The target is the chromosome partitioning protein ParA from Rothia.

Target sequence: MLLHKSSAFTITALAGALLLSSCAQGGASNSEYKAKLDYANNLITLPLDEYDYDDASRAVINEAVARIMQVCYVAKGYSDAVPVFSDDQHSNIYGAWNVEYAKKYGYFNEEKSRERTQAAEKIPAEIRKECRKESANQLKEIEYENDNDSFAYRLRQEAYASAKSDPEWNKVRSEWWSCLESNGLTPRKDDQAWGSQETSNIDVSSKSEEEKTQEVIRLATIEAECNQKVGMAQRLGDIEASYQGPLIEKNQAKLNQLKEEKEKHVARAREIIATSQ

Starting minibinder: MDELARKFKELVKEIKGSGSARSQMRQFARRNYGIDEDDDDDDPSEKVIKSMTNLQIRQFIFFVKFLLLLI

Predicted structure:
Amino acid sequence: MLLHKSSAFTITALAGALLLSSCAQGGASNSEYKAKLDYANNLITLPLDEYDYDDASRAVINEAVARIMQVCYVAKGYSDAVPVFSDDQHSNIYGAWNVEYAKKYGYFNEEKSRERTQAAEKIPAEIRKECRKESANQLKEIEYENDNDSFAYRLRQEAYASAKSDPEWNKVRSEWWSCLESNGLTPRKDDQAWGSQETSNIDVSSKSEEEKTQEVIRLATIEAECNQKVGMAQRLGDIEASYQGPLIEKNQAKLNQLKEEKEKHVARAREIIATSQ
Amino acid sequence: MDELARKFKELVKEIKGSGSARSQMRQFARRNYGIDEDDDDDDPSEKVIKSMTNLQIRQFIFFVKFLLLLI
Repeated sequence: MLLHKSSAFTITALAGALLLSSCAQGGASNSEYKAKLDYANNLITLPLDEYDYDDASRAVINEAVARIMQVCYVAKGYSDAVPVFSDDQHSNIYGAWNVEYAKKYGYFNEEKSRERTQAAEKIPAEIRKECRKESANQLKEIEYENDNDSFAYRLRQEAYASAKSDPEWNKVRSEWWSCLESNGLTPRKDDQAWGSQETSNIDVSSKSEEEKTQEVIRLATIEAECNQKVGMAQRLGDIEASYQGPLIEKNQAKLNQLKEEKEKHVARAREIIATSQ
Repeated sequence: MDELARKFKELVKEIKGSGSARSQMRQFARRNYGIDEDDDDDDPSEKVIKSMTNLQIRQFIFFVKFLLLLI
């Protein structure tokens, strides 16, 4: 009766086959991890973003930098005319995806970007360089560390490479391309392309600047409508998140250290802002 | 077109010595255009330009000018 041990070996062989299937698909994945789409703030959040400055924290850092630099600019005879800019809260990592945003701004808020550029140009480049040097020690207290970015950036790169190799990735993109084509657009299908050829043609046209702006809004709106119809941003975001999750689990201690270091910089930035009132 | 690309490359050279600025440029390109650059790329501007429309290059110029004020 010991001759019929086949039941136990059969179960073991099935487990082995599942492991081989997982290894054949590239990096580890966990579909419990999802992307968060925030239409109100025009943001896409992935799991690794928890270990970076969020937009509110980045705005605090940027305000503190502006106040540190303002002291030097005023001392050199220039008022600090640069308001604290939060980065415009937008994300196009999977193309134009938010229809309400696209109808209002096209691909990005160009008016806000122009305002920031005009403010920056009020201060000569030589003065900006001098003040950066004079403020270097204070800026280091709140500066975004490149080494921290390099580690987390490499994890993002690894997850993105895995996501692009996922069989579902190009299926989702092809659905979006088909929708664009059905609306008379010519999708750019290169690996990192997220739009249409028609957008490239706008700047070489003889249209007025107002007509170019309306054409940008029209094209971005079609791209976003197709994106929402297909669910592309959510589906691609979920694929990428699924590869980020296991990387976070494997590197939790290092990522927690990086997050703590960034939190200290934000706290220091808040102190600088409070004492500059 | 060639003028925009040249202007972009000139601005990137002005901030080339800042690791923080390079990191912020990579994040901006990914976040706004879905373009991913190698961490070790010494001249990321060439690869980024090939992947972008002229409108995107103009937006990126605004961002680089903003970085020059902050960093």

All structures and binding outcomes here are computed predictions, not measurements.

Round 1. If we introduce R58K into the binder, should we expect it to improve?

Prediction: No, expect no meaningful change. The binder's Arg58 forms salt bridges with target Glu110 and Asp203. Lysine keeps only the first and sits near the target's like-charged Arg114, a trade that seems to cost little. The starting design stays.

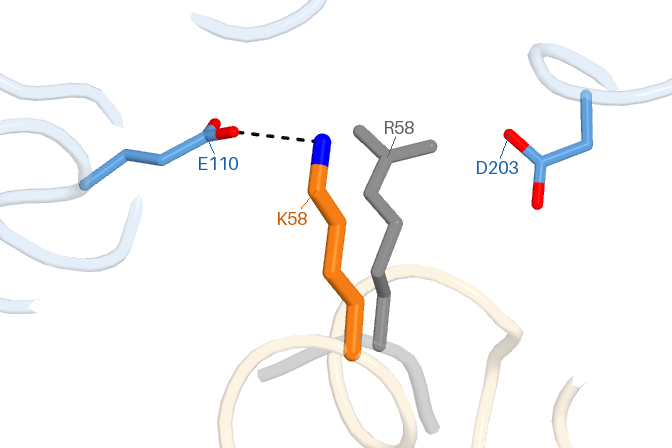
R58K beside Glu110 and Asp203, with the old side chain gray, the new one orange and target residues blue. The close-ups each come from a single predicted structure, whose polar contacts are dashed; the text goes by what most predictions agree on, which may be fewer bonds.

Round 2. Does the F62N variant hold on to the target more tightly?

Prediction: Seemingly yes. In binder helix 4, Phe62 rests against target Glu110, Ser113, Arg114 and Thr117. Asparagine reaches only Ser113 and Thr117 but hydrogen-bonds to Ser113, suggesting that this polar patch suits a polar group. F62N is carried forward.

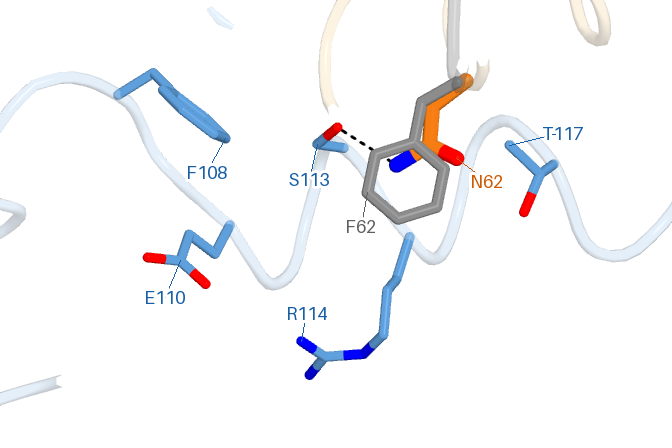
F62N with target Glu110, Ser113, Arg114 and Thr117.

Round 3. True or false: G34P strengthens binding to the target?

Prediction: False; binding gets weaker. The backbone of Gly34, in a binder loop, hydrogen-bonds to target Tyr160 and Trp194. Proline touches target Ile93 and Tyr160 but loses those bonds, perhaps because its ring restricts the backbone. Glycine stays.

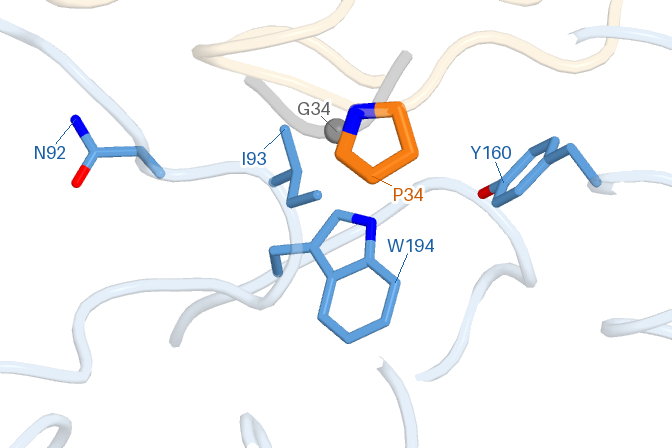
G34P with target Ile93, Tyr160 and Trp194.

Round 4. Would R26H be a gain or a loss for binding?

Prediction: A loss. Arg26, in binder helix 2, lies against target Tyr153. Histidine keeps that contact and adds a hydrogen bond, while other contacts shift both ways, so the decline has no clear explanation. Arginine stays.

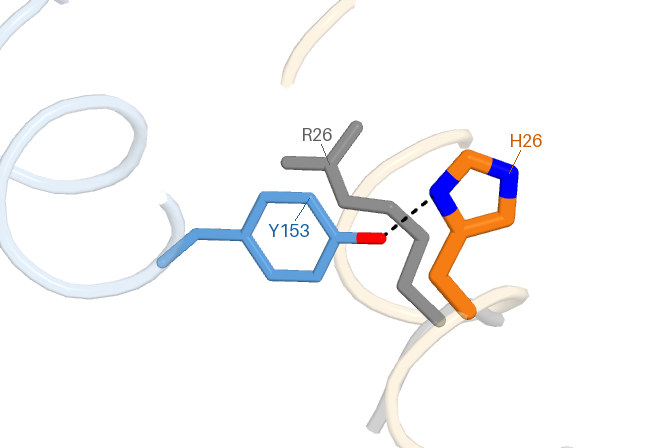
R26H beside target Tyr153.

Round 5. Would you expect R30F/L69Q to loosen the binder's hold?

Prediction: Yes, it loosens. In binder helix 2, Phe30 nestles among target Ile93, Arg156 and Tyr160 but gives up arginine's salt bridge to Glu240. In helix 4, Gln69 still touches target Ala120 but loses leucine's packing with Pro83 and Ala119. Either mutation could be responsible, and both are dropped.

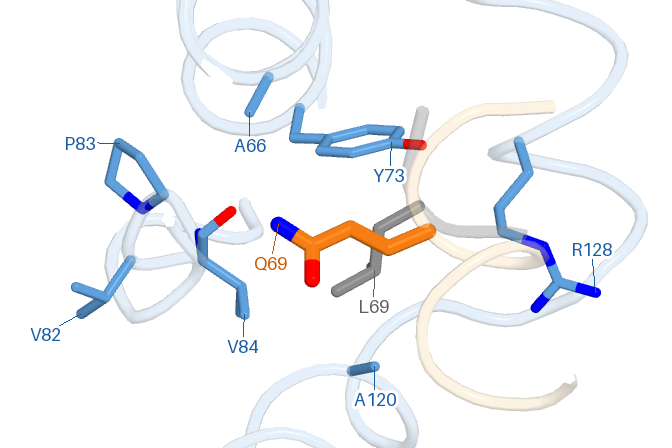
L69Q with target Tyr73, Pro83 and Ala120.

Round 6. Does the R30Y/Q59E variant bind more tightly than the best design so far?

Prediction: Yes, more tightly. The binder's Tyr30 packs as phenylalanine does, while its hydroxyl can also hydrogen-bond to target Glu240. Glu59, in binder helix 4, stays against target Phe108 and adds a hydrogen bond to His90. Either bond may help, and both mutations are kept.

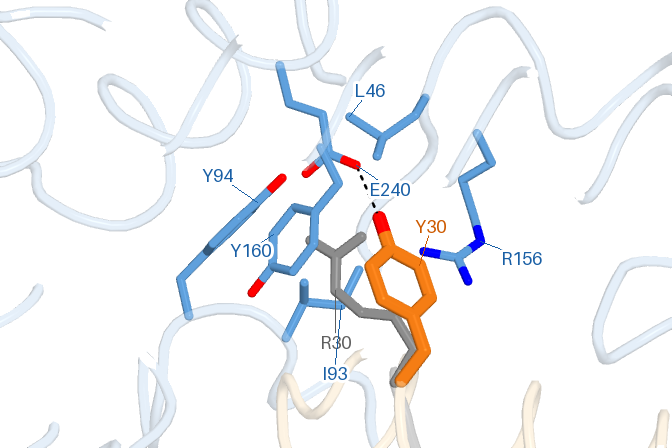
R30Y with target Ile93, Arg156, Tyr160 and Glu240.

Round 7. If we introduce S20D/L70Q, should we expect an improvement?

Prediction: No, expect a decline. Binder position 20, in helix 2, only grazes the target with either residue. Leu70, in helix 4, fits against target Asn62, Val65 and Ala66, and its backbone bonds to Arg132. Glutamine retains only the Val65 contact, suggesting a poor match for this largely nonpolar spot. Neither mutation is kept.

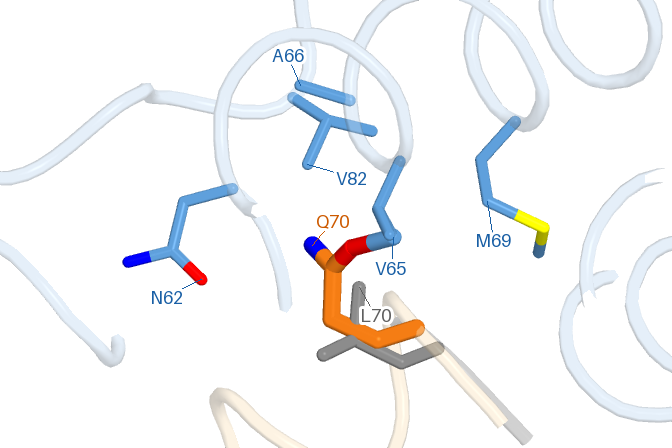
L70Q with target Asn62, Val65 and Ala66.

Round 8. Does the Q24V/R58F variant grip the target more tightly?

Prediction: Seemingly not; its grip loosens greatly. Gln24, in binder helix 2, leans on the target's Arg58 and hydrogen-bonds to the target's Asn62, whereas the shorter, nonpolar valine makes no lasting contact. The binder's own position 58 has no stable partner here before or after, so suspicion falls on Q24V, without proof. Both are discarded.

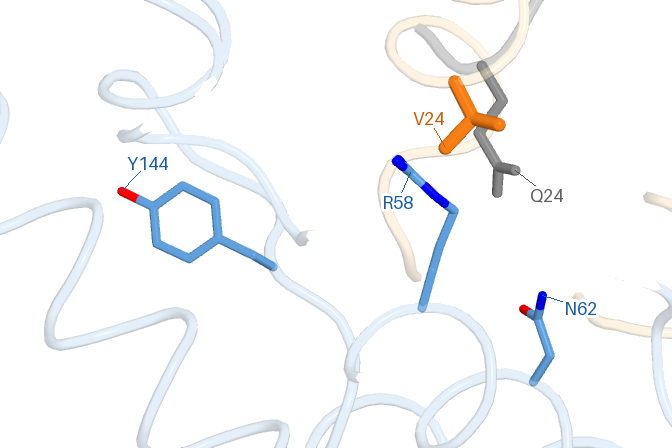
Q24V with target Arg58, Asn62 and Tyr144.

Round 9. True or false: R31M strengthens binding?

Prediction: False; binding weakens. Arg31, in binder helix 2, forms salt bridges with target Asp49 and Asp55 and hydrogen bonds with Ser91 and the Ile44 backbone. Methionine preserves only the backbone bonds to target Asn92 and Ile93. This acidic site probably needs arginine's charge and hydrogen-bond donors, and Arg31 stays.

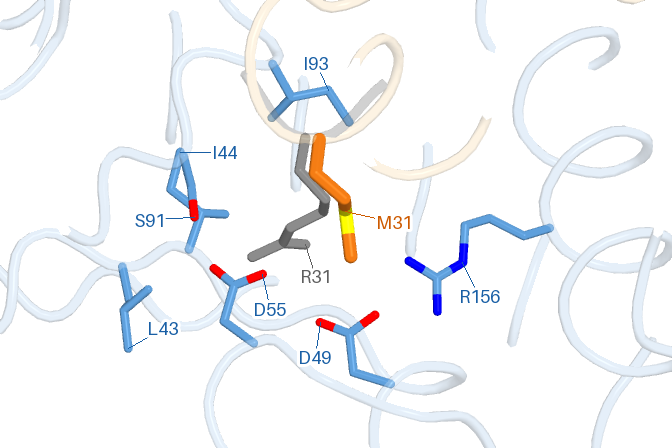
R31M with target Ile44, Asp49, Asp55 and Ser91.

Round 10. Would E37L/N62Y be a gain or a loss for binding?

Prediction: A gain. The binder's Tyr62 gives up asparagine's hydrogen bonds to target Ser113, but spreads across Phe108, Glu110, Ser113, Arg114 and Thr117 and hydrogen-bonds to Glu110. In the binder's loop, Leu37 keeps a backbone bond to target Gln157 and adds one to Tyr153. A ring with a polar tip plausibly suits position 62, though either mutation could contribute. Both are carried forward.

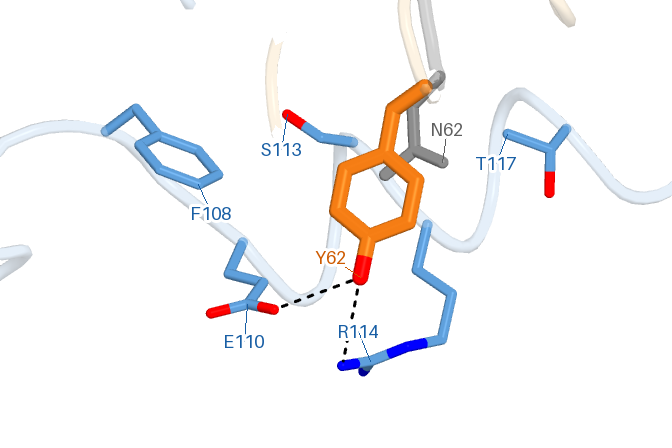
N62Y with target Phe108, Glu110, Ser113, Arg114 and Thr117.

Round 11. Would you expect Q27D/F66D to loosen the binder's hold?

Prediction: Yes, it loosens sharply. Gln27, in binder helix 2, hydrogen-bonds to target Asp55 and the Tyr53 backbone. Aspartate instead pairs with target Arg58 and Arg156 but lies near the like-charged Asp52. In binder helix 4, Asp66 gains a salt bridge to target Arg116 and loses phenylalanine's contact with target Asn62. The new bridges apparently fail to offset the disruption, and both mutations are dropped.

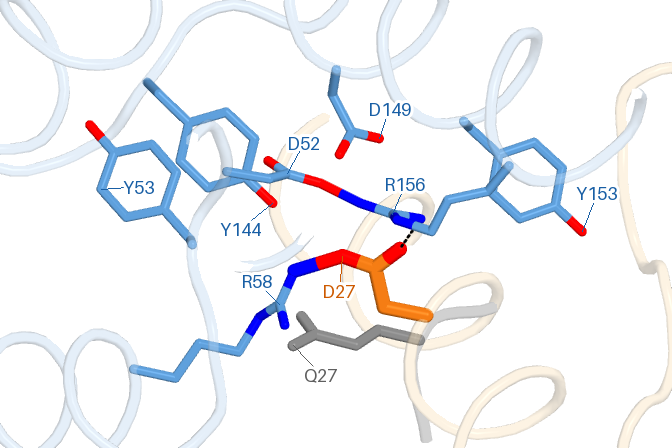
Q27D with target Asp52, Tyr53, Arg58 and Arg156.

Round 12. Does the Q24L/L69S variant bind more tightly than the best design so far?

Prediction: No, far less tightly. The binder's Leu24 loses glutamine's contacts with target Arg58 and Asn62 and merely brushes Tyr144. The binder's Ser69 keeps its backbone bond to target Tyr73 and touches Ala120, but no longer Ala119. A lost hydrogen bond and thinner packing may both matter. Neither mutation stays.

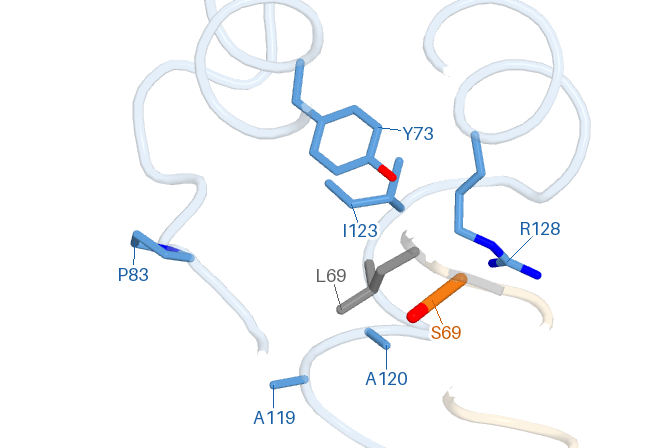
L69S with target Tyr73, Ala119 and Ala120.

Round 13. If we introduce Q24F/R58Q, should we expect the binder to improve?

Prediction: No, expect a steep decline. The binder's Phe24 settles against target Tyr144, abandoning Arg58 and Asn62. The binder's Gln58 swaps salt bridges to target Glu110 and Asp203 for a hydrogen bond to Lys212. Gln24 again looks important, though the lost charge could share the blame. Both mutations are discarded.

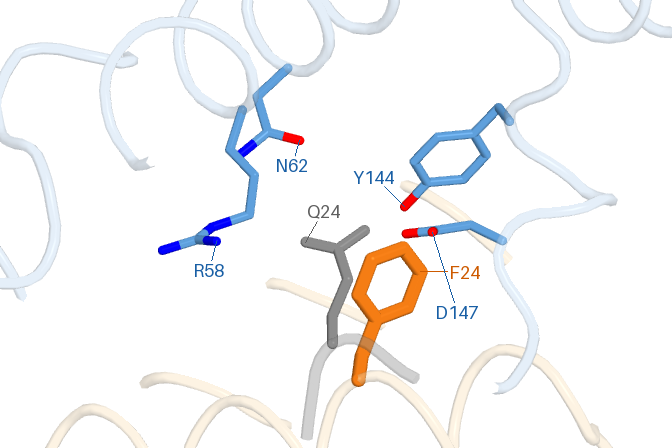
Q24F with target Arg58, Asn62 and Tyr144.

Round 14. Does the D36V variant hold on more tightly?

Prediction: Seemingly not; its grip stays similar. Asp36, in the binder's loop, has a salt bridge to target Arg156, a backbone bond to Gln192 and contact with Tyr160. Valine loses the polar links, but its packing against target Gln157 and Tyr160 may compensate. Aspartate stays.

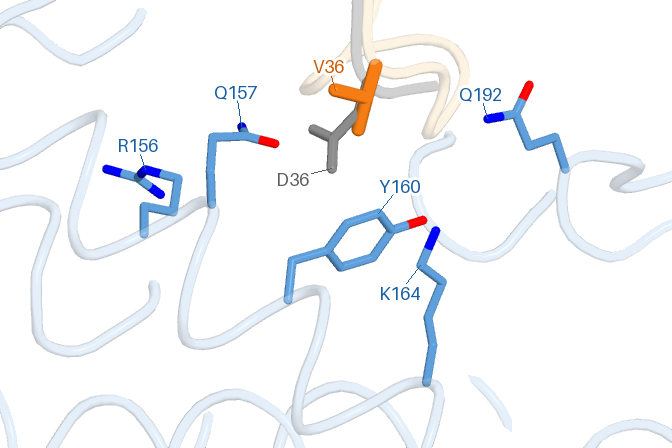
D36V with target Arg156, Gln157, Tyr160 and Gln192.

Round 15. True or false: F66D alone strengthens binding?

Prediction: False; binding gets weaker. The binder's Asp66 again bridges to target Arg116 while losing contact with Asn62, and the binder's Gln24 parts from target Arg58 and Asn62. The ring's packing seems worth more than the charge pair, so Phe66 stays. The decline is milder than in round 11, implying that Q27D adds harm there.

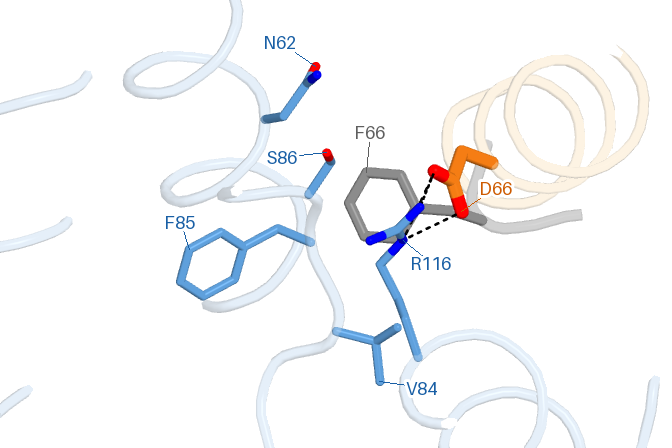
F66D with target Asn62, Phe85 and Arg116.

Round 16. Would S23N be a gain or a loss for binding?

Prediction: Neither one. Ser23, in binder helix 2, only skims the target. Asparagine adds a hydrogen bond to the backbone of target Asp147, but at the interface's edge water may serve equally well. Serine stays.

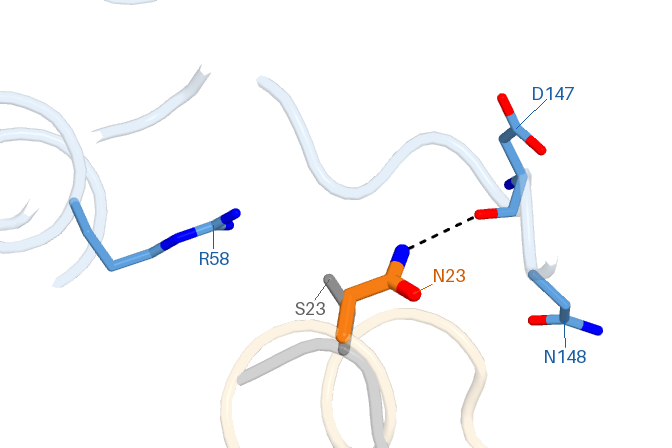
S23N with target Arg58, Asp147 and Asn148.

Which design comes out best overall?

Prediction: The design from round 10, carrying R30Y/E37L/Q59E/F62Y relative to the start. It ranks far above the starting design, and its interface is modelled with confidence.

Final sequence: MDELARKFKELVKEIKGSGSARSQMRQFAYRNYGIDLDDDDDDPSEKVIKSMTNLQIREFIYFVKFLLLLI

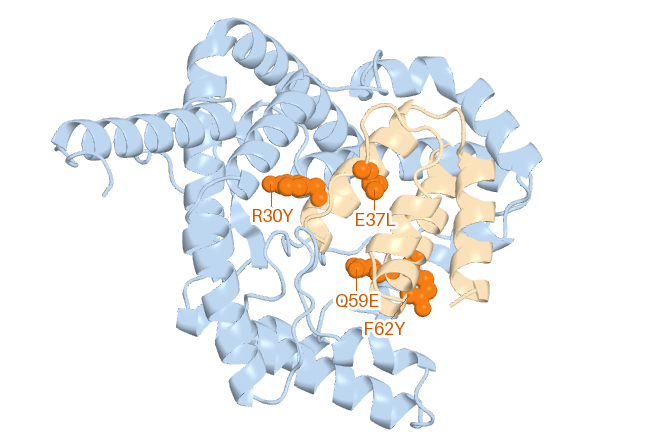
The final complex, with the target pale blue, the binder pale orange and side chains that differ from the start as orange spheres.

What does this target want from a binder?

On binder helix 2, the predictions favor specific polar contacts: Arg31 for target Asp49 and Asp55, and probably glutamines at 24 and 27, though neither is mutated alone. Arginine outperforms histidine at 26, and glycine outperforms proline at loop position 34. Tyrosines at 30 and 62 combine packing with a hydrogen bond to a target glutamate, although each shares its credit with another mutation.

Toward the end of helix 4, the predictions favor bulky nonpolar side chains: Phe66 and, less certainly, Leu69 and Leu70. Asparagine at 23, valine at 36 and lysine at 58 appear tolerated. The predictions argue against nonpolar replacements at 24 or 31, aspartate at 27, and trading the packing at 66, 69 or 70 for polar groups, even when a new salt bridge is on offer.